# Side-chain replacements in an antibody Fv against an acyl carrier protein

The starting design is an antibody Fv that sits against a largely helical surface of its target, an acyl carrier protein from Actinomycetes. All structures and binding effects described here are computed, not measured.

Target sequence: MPASDKTLDDVAEQLVAIWKSVLKTSDIDPDSNLHDLGATSLAAVRIRSRVRAQLGKEIDIVALLEHPTPRELAVLVVDAPAWSGPQAWHQIEWTPGV

Starting design: VH: EVQLVESGGGLVQPGGSLRLSCAASGFNFDDYVMHWVRQAPGKGLEWLGEILAAFDITDYADSVKGRFTISADTSKNTAYLQMNSLRAEDTAVYYCARTSLLSDNEGFDYWGQGTLVTVSS VL: DIQMTQSPSSLSASVGDRVTITCRASQDISDYLAWYQQKPGKAPKLLIYSADTLESGVPSRFSGSGSGTDFTLTISSLQPEDFATYYCQQYLTNPYTFGQGTKVEIK

Modelled complex:
């Protein structure tokens, strides 16, 4: 299901910013491909984690690698399930006897 | 409250082995990279390696590659440093530390108290 | 590997002094630099990341500056709790490397 063109453009722009931050370069546009940029496994995991934190969305790491540009990934991100948050194992302390 | 607690340090003979633990609490282990850093007595800090526990992805400094192994048990929220073929120059305080996967802050924002490893005959 | 060289190795200062510590990287690391404070018998504590951004809870008397290869940590008015050893660290690429440290002592 497509979002509005403006919503897709906004998500793609945020993904460009995420690419720039994670890959530590300003030379990124919506068609910049992770494979061409030599991105590491750590970089891919960081991008997924930033999508969680900044966009509130859960993206599978394999899906990210199969859609390795901001433009391609934006389509998936718009429709992705909500990330449940950095929830906490610290909340499990309410269990009696611990 | 965020805590990192190292344990397992002690006296060991050259050529020996020792396993250190870093028990974490107060945060989701999946959202962080865990690091091991050591500091020889009176010396500076040396990064040893890292692990992304959720994916079992590791990297090591050349000085310990092949001798040290980093692992994690996400169900226990604990990282490990297995040290083999220990040498006198491995004598140090060993720290674990974390960096966030969620933000641009790639500083090591929490450190454990450290555990002392002494390699001596 | 990227070498990080701090200057000076040690300094003596009085409470209220302005203290400046420099850190030089062997290659351009942009702003991927952190500063840490370490007191005897304690773990390092993050002060600054991204060369100039204060970690949460760090007093505003601490500031960082620089980009590329030359970086500075400044303490605008030294307090008794600031006597410690300070380390810079690059995080552009693995292996992460630290400067050799700068010990700030009471005069």
């Amino acid at each position: 299901m497509p979002a509005s063109d403006k919503t897709l453009d906004d998500v793609a722009e945020q993904l460009v910013a995420i690419w720039k931050s994670v890959l530590k370069t300003s030379d990124i546009d919506p068609d910049s491909n992770l494979h061409d940029l030599g991105a590491t496994s750590l970089a891919a995991v960081r991008i997924r984690s930033r999508v969680r934190a900044q966009l509130g969305k859960e993206i599978d790491i394999v899906a990210l690698l199969e859609h390795p540009t901001p433009r391609e990934l934006a389509v998936l991100v718009v429709d992705a399930p909500a990330w449940s948050g950095p929830q906490a194992w610290h909340q499990i302390e309410w269990t009696p006897g611990v | 409250e965020v805590q990192l607690v190292e344990s397992g340090g002690g006296l060991v003979q050259p050529g020996g082995s020792l396993r250190l633990s870093c028990a974490a609490s107060g945060f989701n282990f999946d959202d962080y990279v865990m690091h091991w850093v050591r500091q020889a007595p009176g010396k500076g800090l040396e990064w040893l390696g890292e692990i992304l526990a959720a994916f079992d992805i590791t990297d090591y400094a050349d000085s310990v590659k092949g001798r040290f192994t980093i692992s994690a048990d996400t169900s226990k929220n604990t990282a490990y440093l297995q040290m083999n073929s220990l040498r006198a120059e491995d004598t140090a305080v060993y720290y674990c530390a974390r960096t966030s996967l969620l933000s641009d802050n790639e500083g090591f924002d929490y450190w454990g108290q450290g555990t002392l490893v002494t390699v001596s005959s | 590997d990227i070498q990080m060289t701090q200057s000076p190795s040690s300094l003596s200062a009085s409470v209220g002094d302005r203290v400046t510590i420099t850190c030089r990287a062997s290659q351009d690391i942009s702003d991927y630099l952190a500063w840490y404070q370490q007191k005897p018998g304690k773990a390092p504590k993050l002060l600054i990341y991204s060369a100039d951004t204060l970690e949460s809870g760090v007093p505003s008397r601490f500031s960082g500056s620089g980009s590329g290869t030359d970086f500075t940590l400044t303490i605008s008015s030294l307090q008794p709790e600031d006597f410690a050893t300070y380390y810079c660290q690059q995080y552009l690429t693995n292996p992460y490397t630290f400067g050799q440290g700068t010990k700030v002592e009471i005069k």

Residues are numbered sequentially along each chain, not by an antibody scheme, and binder residues are labelled heavy or light.

In CDR-H2, heavy L52, F55 and I57 cover target S41, L42, V45, R48 and I61. In CDR-H3, heavy S100 and L101 meet target R46, while heavy L102 rests on target S49, A53 and W83. Heavy D104 engages target S21 and R50, and heavy E106 forms salt bridges with target K24 and R46. Elsewhere, heavy D31 pairs with target R52, heavy N77 lies against target W89, and light Y32, Y91 and L92 gather around target K24.

## Heavy F27Y + light Y91E

Per the model, heavy F27Y + light Y91E probably impairs recognition of the target. Beforehand, heavy F27 in CDR-H1 grazes target W89, and light Y91 in CDR-L3 makes a backbone hydrogen bond to target K24. The variant cannot be placed reliably on the target, so its contacts offer no explanation and neither replacement can be singled out. The starting design is kept.

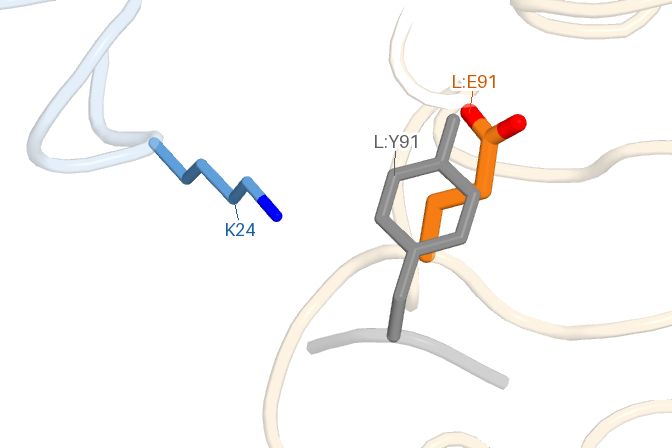
Light Y91E near target K24, with the old side chain in gray, the new one in orange and the target in blue. In every panel, a dashed line is a polar contact in that particular model; the discussion ignores those that don't recur across predictions.

## Heavy V33E + light L92K

By the model's reckoning, the heavy V33E + light L92K variant is a stronger binder than the starting design. Heavy V33 in CDR-H1 only brushes target L42 and R46, whereas glutamate forms a salt bridge with that arginine. Light residue 92 lies against target K24 as either leucine or lysine.

Neighbouring contacts rearrange too. Heavy E50 gains a salt bridge to target R46, while heavy S100 loses its backbone hydrogen bond to it. Heavy L101 and E106 stop packing against that arginine and engage target R50, through a backbone hydrogen bond and a salt bridge respectively. Better charge pairing plausibly explains the gain, although neither replacement is tested alone. Both are carried forward.

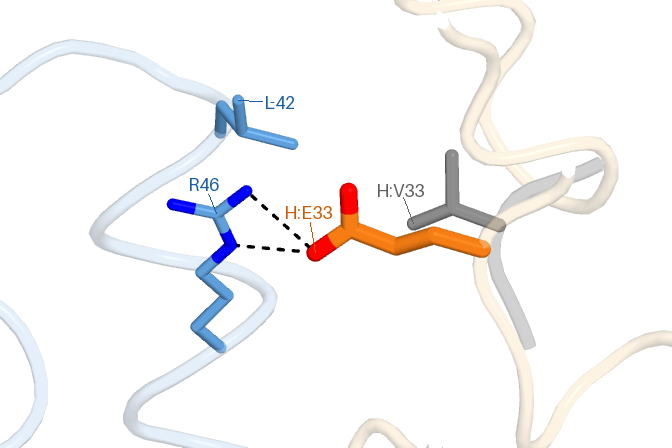
Heavy V33E with target L42 and R46.

## Heavy I57L

With heavy I57L in place, the binder is predicted to bind the target as before. Either isomer at this CDR-H2 position covers target S41 and L42, suggesting that the exact branching matters little. A contact between heavy S25 and target W89 disappears without evident cost. The best design so far keeps isoleucine.

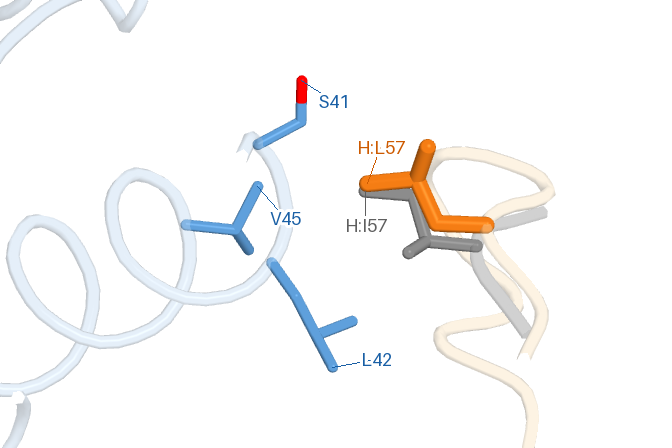
Heavy I57L with target S41, L42 and V45.

## Heavy A54E

Per the model, heavy A54E probably enhances recognition of the target. Alanine at this CDR-H2 position has no steady partner, but the longer, negatively charged glutamate forms a salt bridge with target R48. Heavy E33 also settles against target L42. These gains appear to outweigh the packing lost between heavy F55 and target R48, and between heavy S25 and N77 and target W89. The replacement is carried forward.

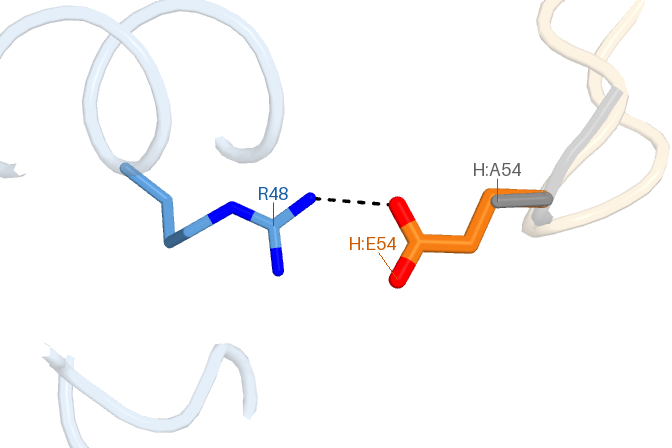
Heavy A54E with target R48.

## Heavy D104E

By the model's reckoning, the heavy D104E variant is as good a binder as the best design so far. The CDR-H3 aspartate makes a hydrogen bond to target S21 and a salt bridge to target R50, while the longer glutamate simply rests against the serine. The contacts do not explain why losing these polar interactions costs so little. Aspartate stays.

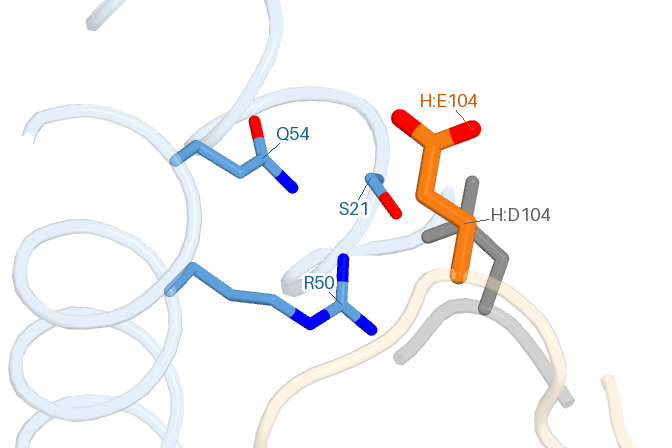
Heavy D104E with target S21, R50 and Q54.

## Heavy L101T + heavy D104N

Once heavy L101T + heavy D104N is introduced, the binder is expected to hold the target about as tightly as before. Heavy T101 trades leucine's packing against target R46 for a hydrogen bond to target S49, keeping the backbone bond to target R50. Heavy N104 still bonds to target S21 and replaces the salt bridge to target R50 with a hydrogen bond. The exchanges may roughly balance, and neither is retained.

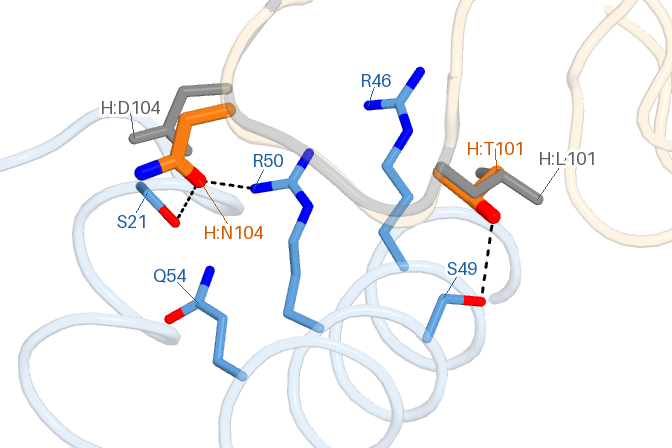
Heavy L101T + heavy D104N with target S21, R46, S49, R50 and Q54.

## Heavy E54L

Per the model, heavy E54L probably impairs recognition of the target. Leucine has comparable bulk but no charge, and the salt bridge to target R48 gives way to a glancing contact. Heavy E50 also loses its bridge to target R46, and heavy F55 and I57 leave target I61 and L42 respectively, although heavy N77 regains target W89. The position appears to need charge more than bulk, and glutamate stays.

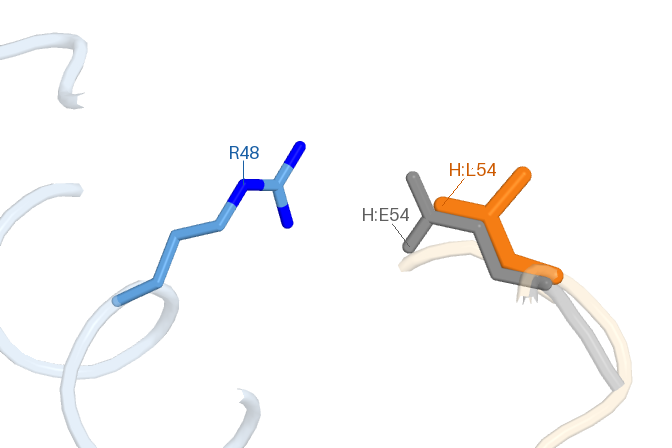
Heavy E54L with target R48.

## Heavy S103D

By the model's reckoning, the heavy S103D variant binds as well as the best design so far. This CDR-H3 residue bonds to target R50 through its backbone, which either amino acid can supply. The added carboxylate finds no salt bridge, and heavy L102 loses contact with target W83. Placing an acid near an arginine is apparently not enough. Serine is kept.

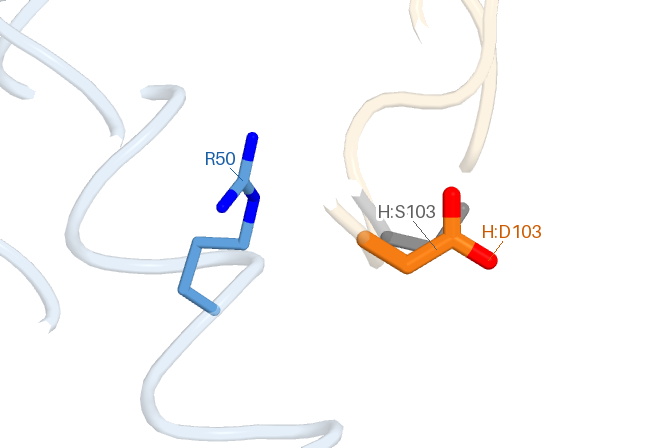
Heavy S103D with target R50.

## Heavy L52I

With heavy L52I in place, the binder is predicted to bind the target more tightly. Both CDR-H2 side chains lie against target L42 and V45, while heavy E33 loses its contact with target L42 and light Y96 loses a hydrogen bond to target R46. The β-branched isoleucine may fit this hydrophobic helix face better, but the contacts alone do not account for the gain. The replacement is carried forward.

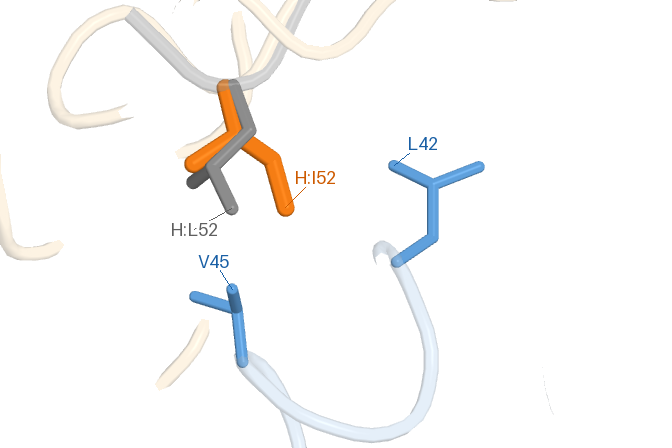
Heavy L52I with target L42 and V45, the old binder laid onto the new pose.

## Heavy L102V + light K92Y

Per the model, heavy L102V + light K92Y probably weakens recognition of the target. The shorter valine in CDR-H3 still meets target S49 and A53 but no longer reaches target W83. Light Y92 rests against target K24, as the lysine does. Reduced hydrophobic contact may contribute, but the tryptophan contact also disappears with heavy S103D at no clear cost, and the light replacement could matter too. Neither is kept.

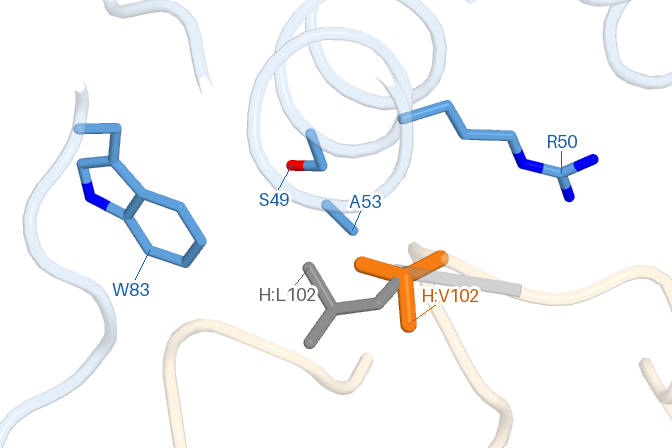
Heavy L102V with target S49, R50, A53 and W83.

## Heavy N28T

By the model's reckoning, the heavy N28T variant matches the best design so far in binding. Asparagine in CDR-H1 lies against target P86, a loop residue that threonine only skims. This contact therefore seems to contribute little, and asparagine stays.

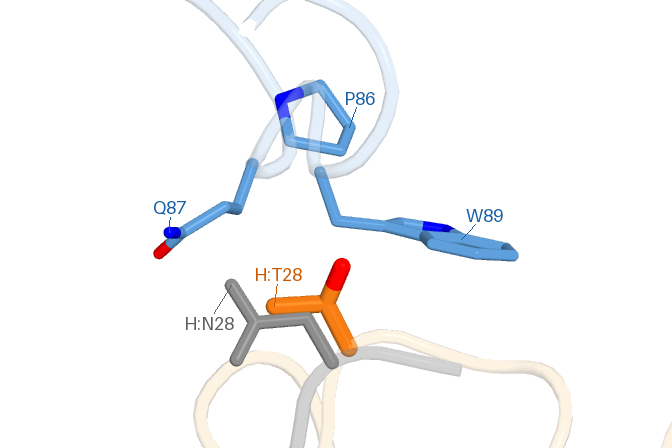
Heavy N28T with target P86, Q87 and W89.

## Heavy I57E + heavy L102H

Once heavy I57E + heavy L102H is introduced, the binder is predicted to bind the target far more loosely. Heavy E57 still contacts target S41 and L42, but now sets a charge against the leucine. Heavy H102 keeps target A53 and W83 but loses target S49, and heavy L101 no longer lies against target R46. Both replacements bring polar groups onto nonpolar surface, a likely cause of the large loss, though their shares cannot be separated. Both are discarded.

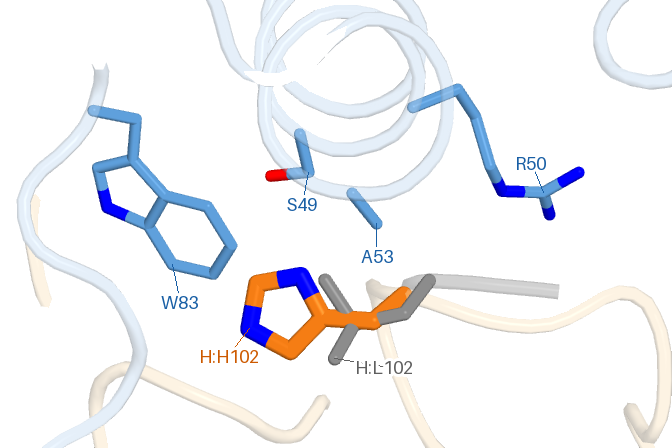
Heavy L102H with target S49, R50, A53 and W83.

## Heavy L101Y

Per the model, heavy L101Y probably impairs recognition of the target severely. Leucine lies along target R46 and makes a backbone hydrogen bond to target R50. Tyrosine spreads over target L42, V45 and R46 and loses that bond. Heavy E50 gives up target L42 and its salt bridge to target R46, and heavy I57 leaves target S41.

New hydrogen bonds from heavy D30 and D31 to target R48 and S49, respectively, do not compensate. The large ring seems to crowd its neighbours out of position, and leucine is retained.

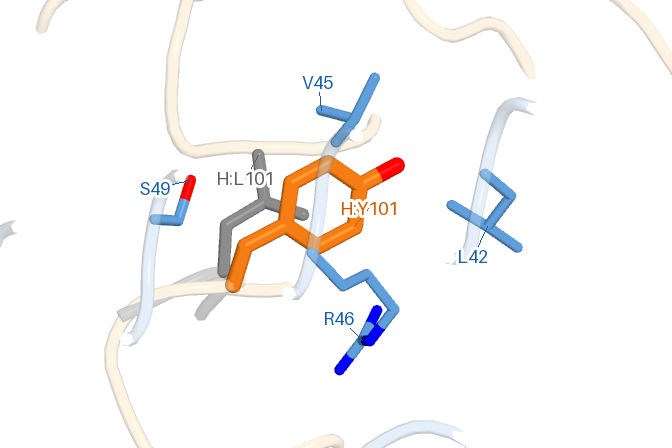
Heavy L101Y with target L42, V45, R46 and S49.

## Heavy E54A

By the model's reckoning, the heavy E54A variant is a weaker binder than the best design so far. Returning to alanine removes the salt bridge to target R48 and leaves no steady contact, a loss that a restored bridge between heavy D31 and target R52 does not offset. Together with the leucine result, this supports a specific role for the charge pair. Glutamate stays.

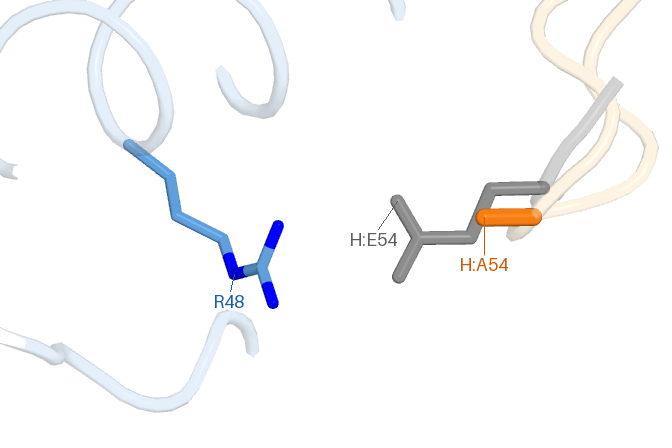
Heavy E54A with target R48.

## Light T53S

With light T53S in place, the binder is expected to bind the target as before. Neither threonine nor serine at this CDR-L2 position makes a lasting target contact, so removing a methyl group presumably leaves the interface undisturbed. Threonine is kept.

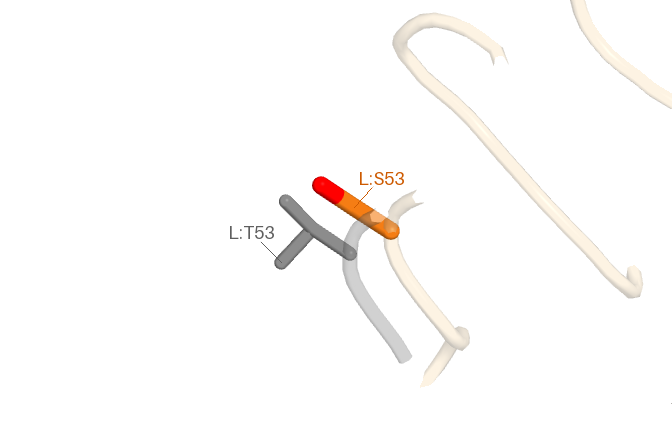
Light T53S, with no target residue close enough to be drawn.

## Heavy F27Q + heavy L101A

Per the model, heavy F27Q + heavy L101A probably leaves recognition of the target intact. Heavy Q27 brushes target Q87, A88 and W89, where phenylalanine grazes only the tryptophan. Heavy A101 preserves both the contact with target R46 and the backbone bond to target R50.

A large side chain thus seems unnecessary at heavy position 101, although new hydrogen bonds from heavy N28 to target Q87, backbone to backbone, and from heavy D31 to target S49 could mask a cost. Neither replacement is carried forward.

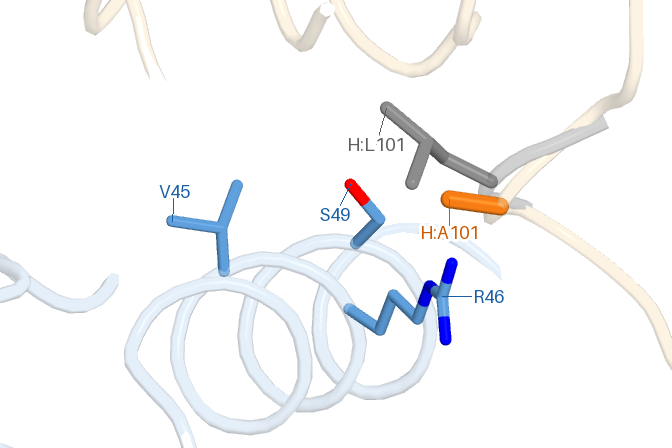
Heavy L101A with target V45, R46 and S49.

## Heavy E50I + light Y91W

By the model's reckoning, the heavy E50I + light Y91W variant is as good a binder as the best design so far. Heavy I50 in CDR-H2 still touches target L42 but cannot form the salt bridge to target R46, and heavy E106 loses its bridge to target R50. Light W91 keeps the backbone bond to target K24.

Compensation may come from heavy L101 reaching target V45, light Y96 bonding to target R46, and light K92 bonding to the backbone of target K24. The pair is not retained.

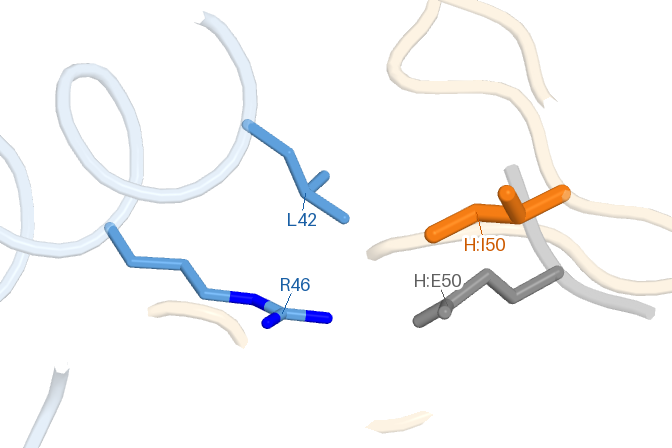
Heavy E50I with target L42 and R46.

## Heavy V33E + heavy L52I + heavy A54E + light L92K

The best design overall carries these four replacements. It is predicted to bind far better than the starting design, and its interface is modelled with confidence.

Final design: VH: EVQLVESGGGLVQPGGSLRLSCAASGFNFDDYEMHWVRQAPGKGLEWLGEIIAEFDITDYADSVKGRFTISADTSKNTAYLQMNSLRAEDTAVYYCARTSLLSDNEGFDYWGQGTLVTVSS VL: DIQMTQSPSSLSASVGDRVTITCRASQDISDYLAWYQQKPGKAPKLLIYSADTLESGVPSRFSGSGSGTDFTLTISSLQPEDFATYYCQQYKTNPYTFGQGTKVEIK

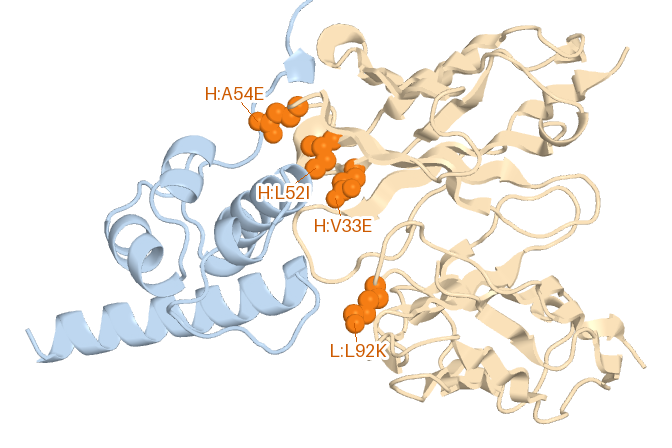
The whole final complex, with the target in pale blue, the binder in pale orange and the side chains that differ from the start as orange spheres.

## What this target wants from a binder

The predictions favor acidic side chains that reach the target's helical arginines. The clearest case is heavy E54 opposite target R48, where both alanine and leucine fare worse. Heavy E33 and E50 pair with target R46, and heavy D104 and E106 with target R50, although variants lacking the charge at heavy 50 or 104 hold level. Target K24 is met by heavy E106 and light Y32, Y91 and K92.

Beside these charges, the predictions favor hydrophobic coverage: isoleucine at heavy 52 over target L42 and V45, isoleucine or leucine at heavy 57, and leucine at heavy 102 against target A53 and W83. Heavy F55 covers target V45 and I61 but is never varied. Heavy 101 appears to accept small or medium side chains that preserve its backbone bond to target R50.

The changes to avoid are tyrosine at heavy 101, loss of the acid at heavy 54, and polar residues at heavy 57 and 102 together. Heavy F27Y + light Y91E and heavy L102V + light K92Y are also disfavored as pairs. Modest replacements where contact is marginal, absent or made only by the backbone bring no predicted gain.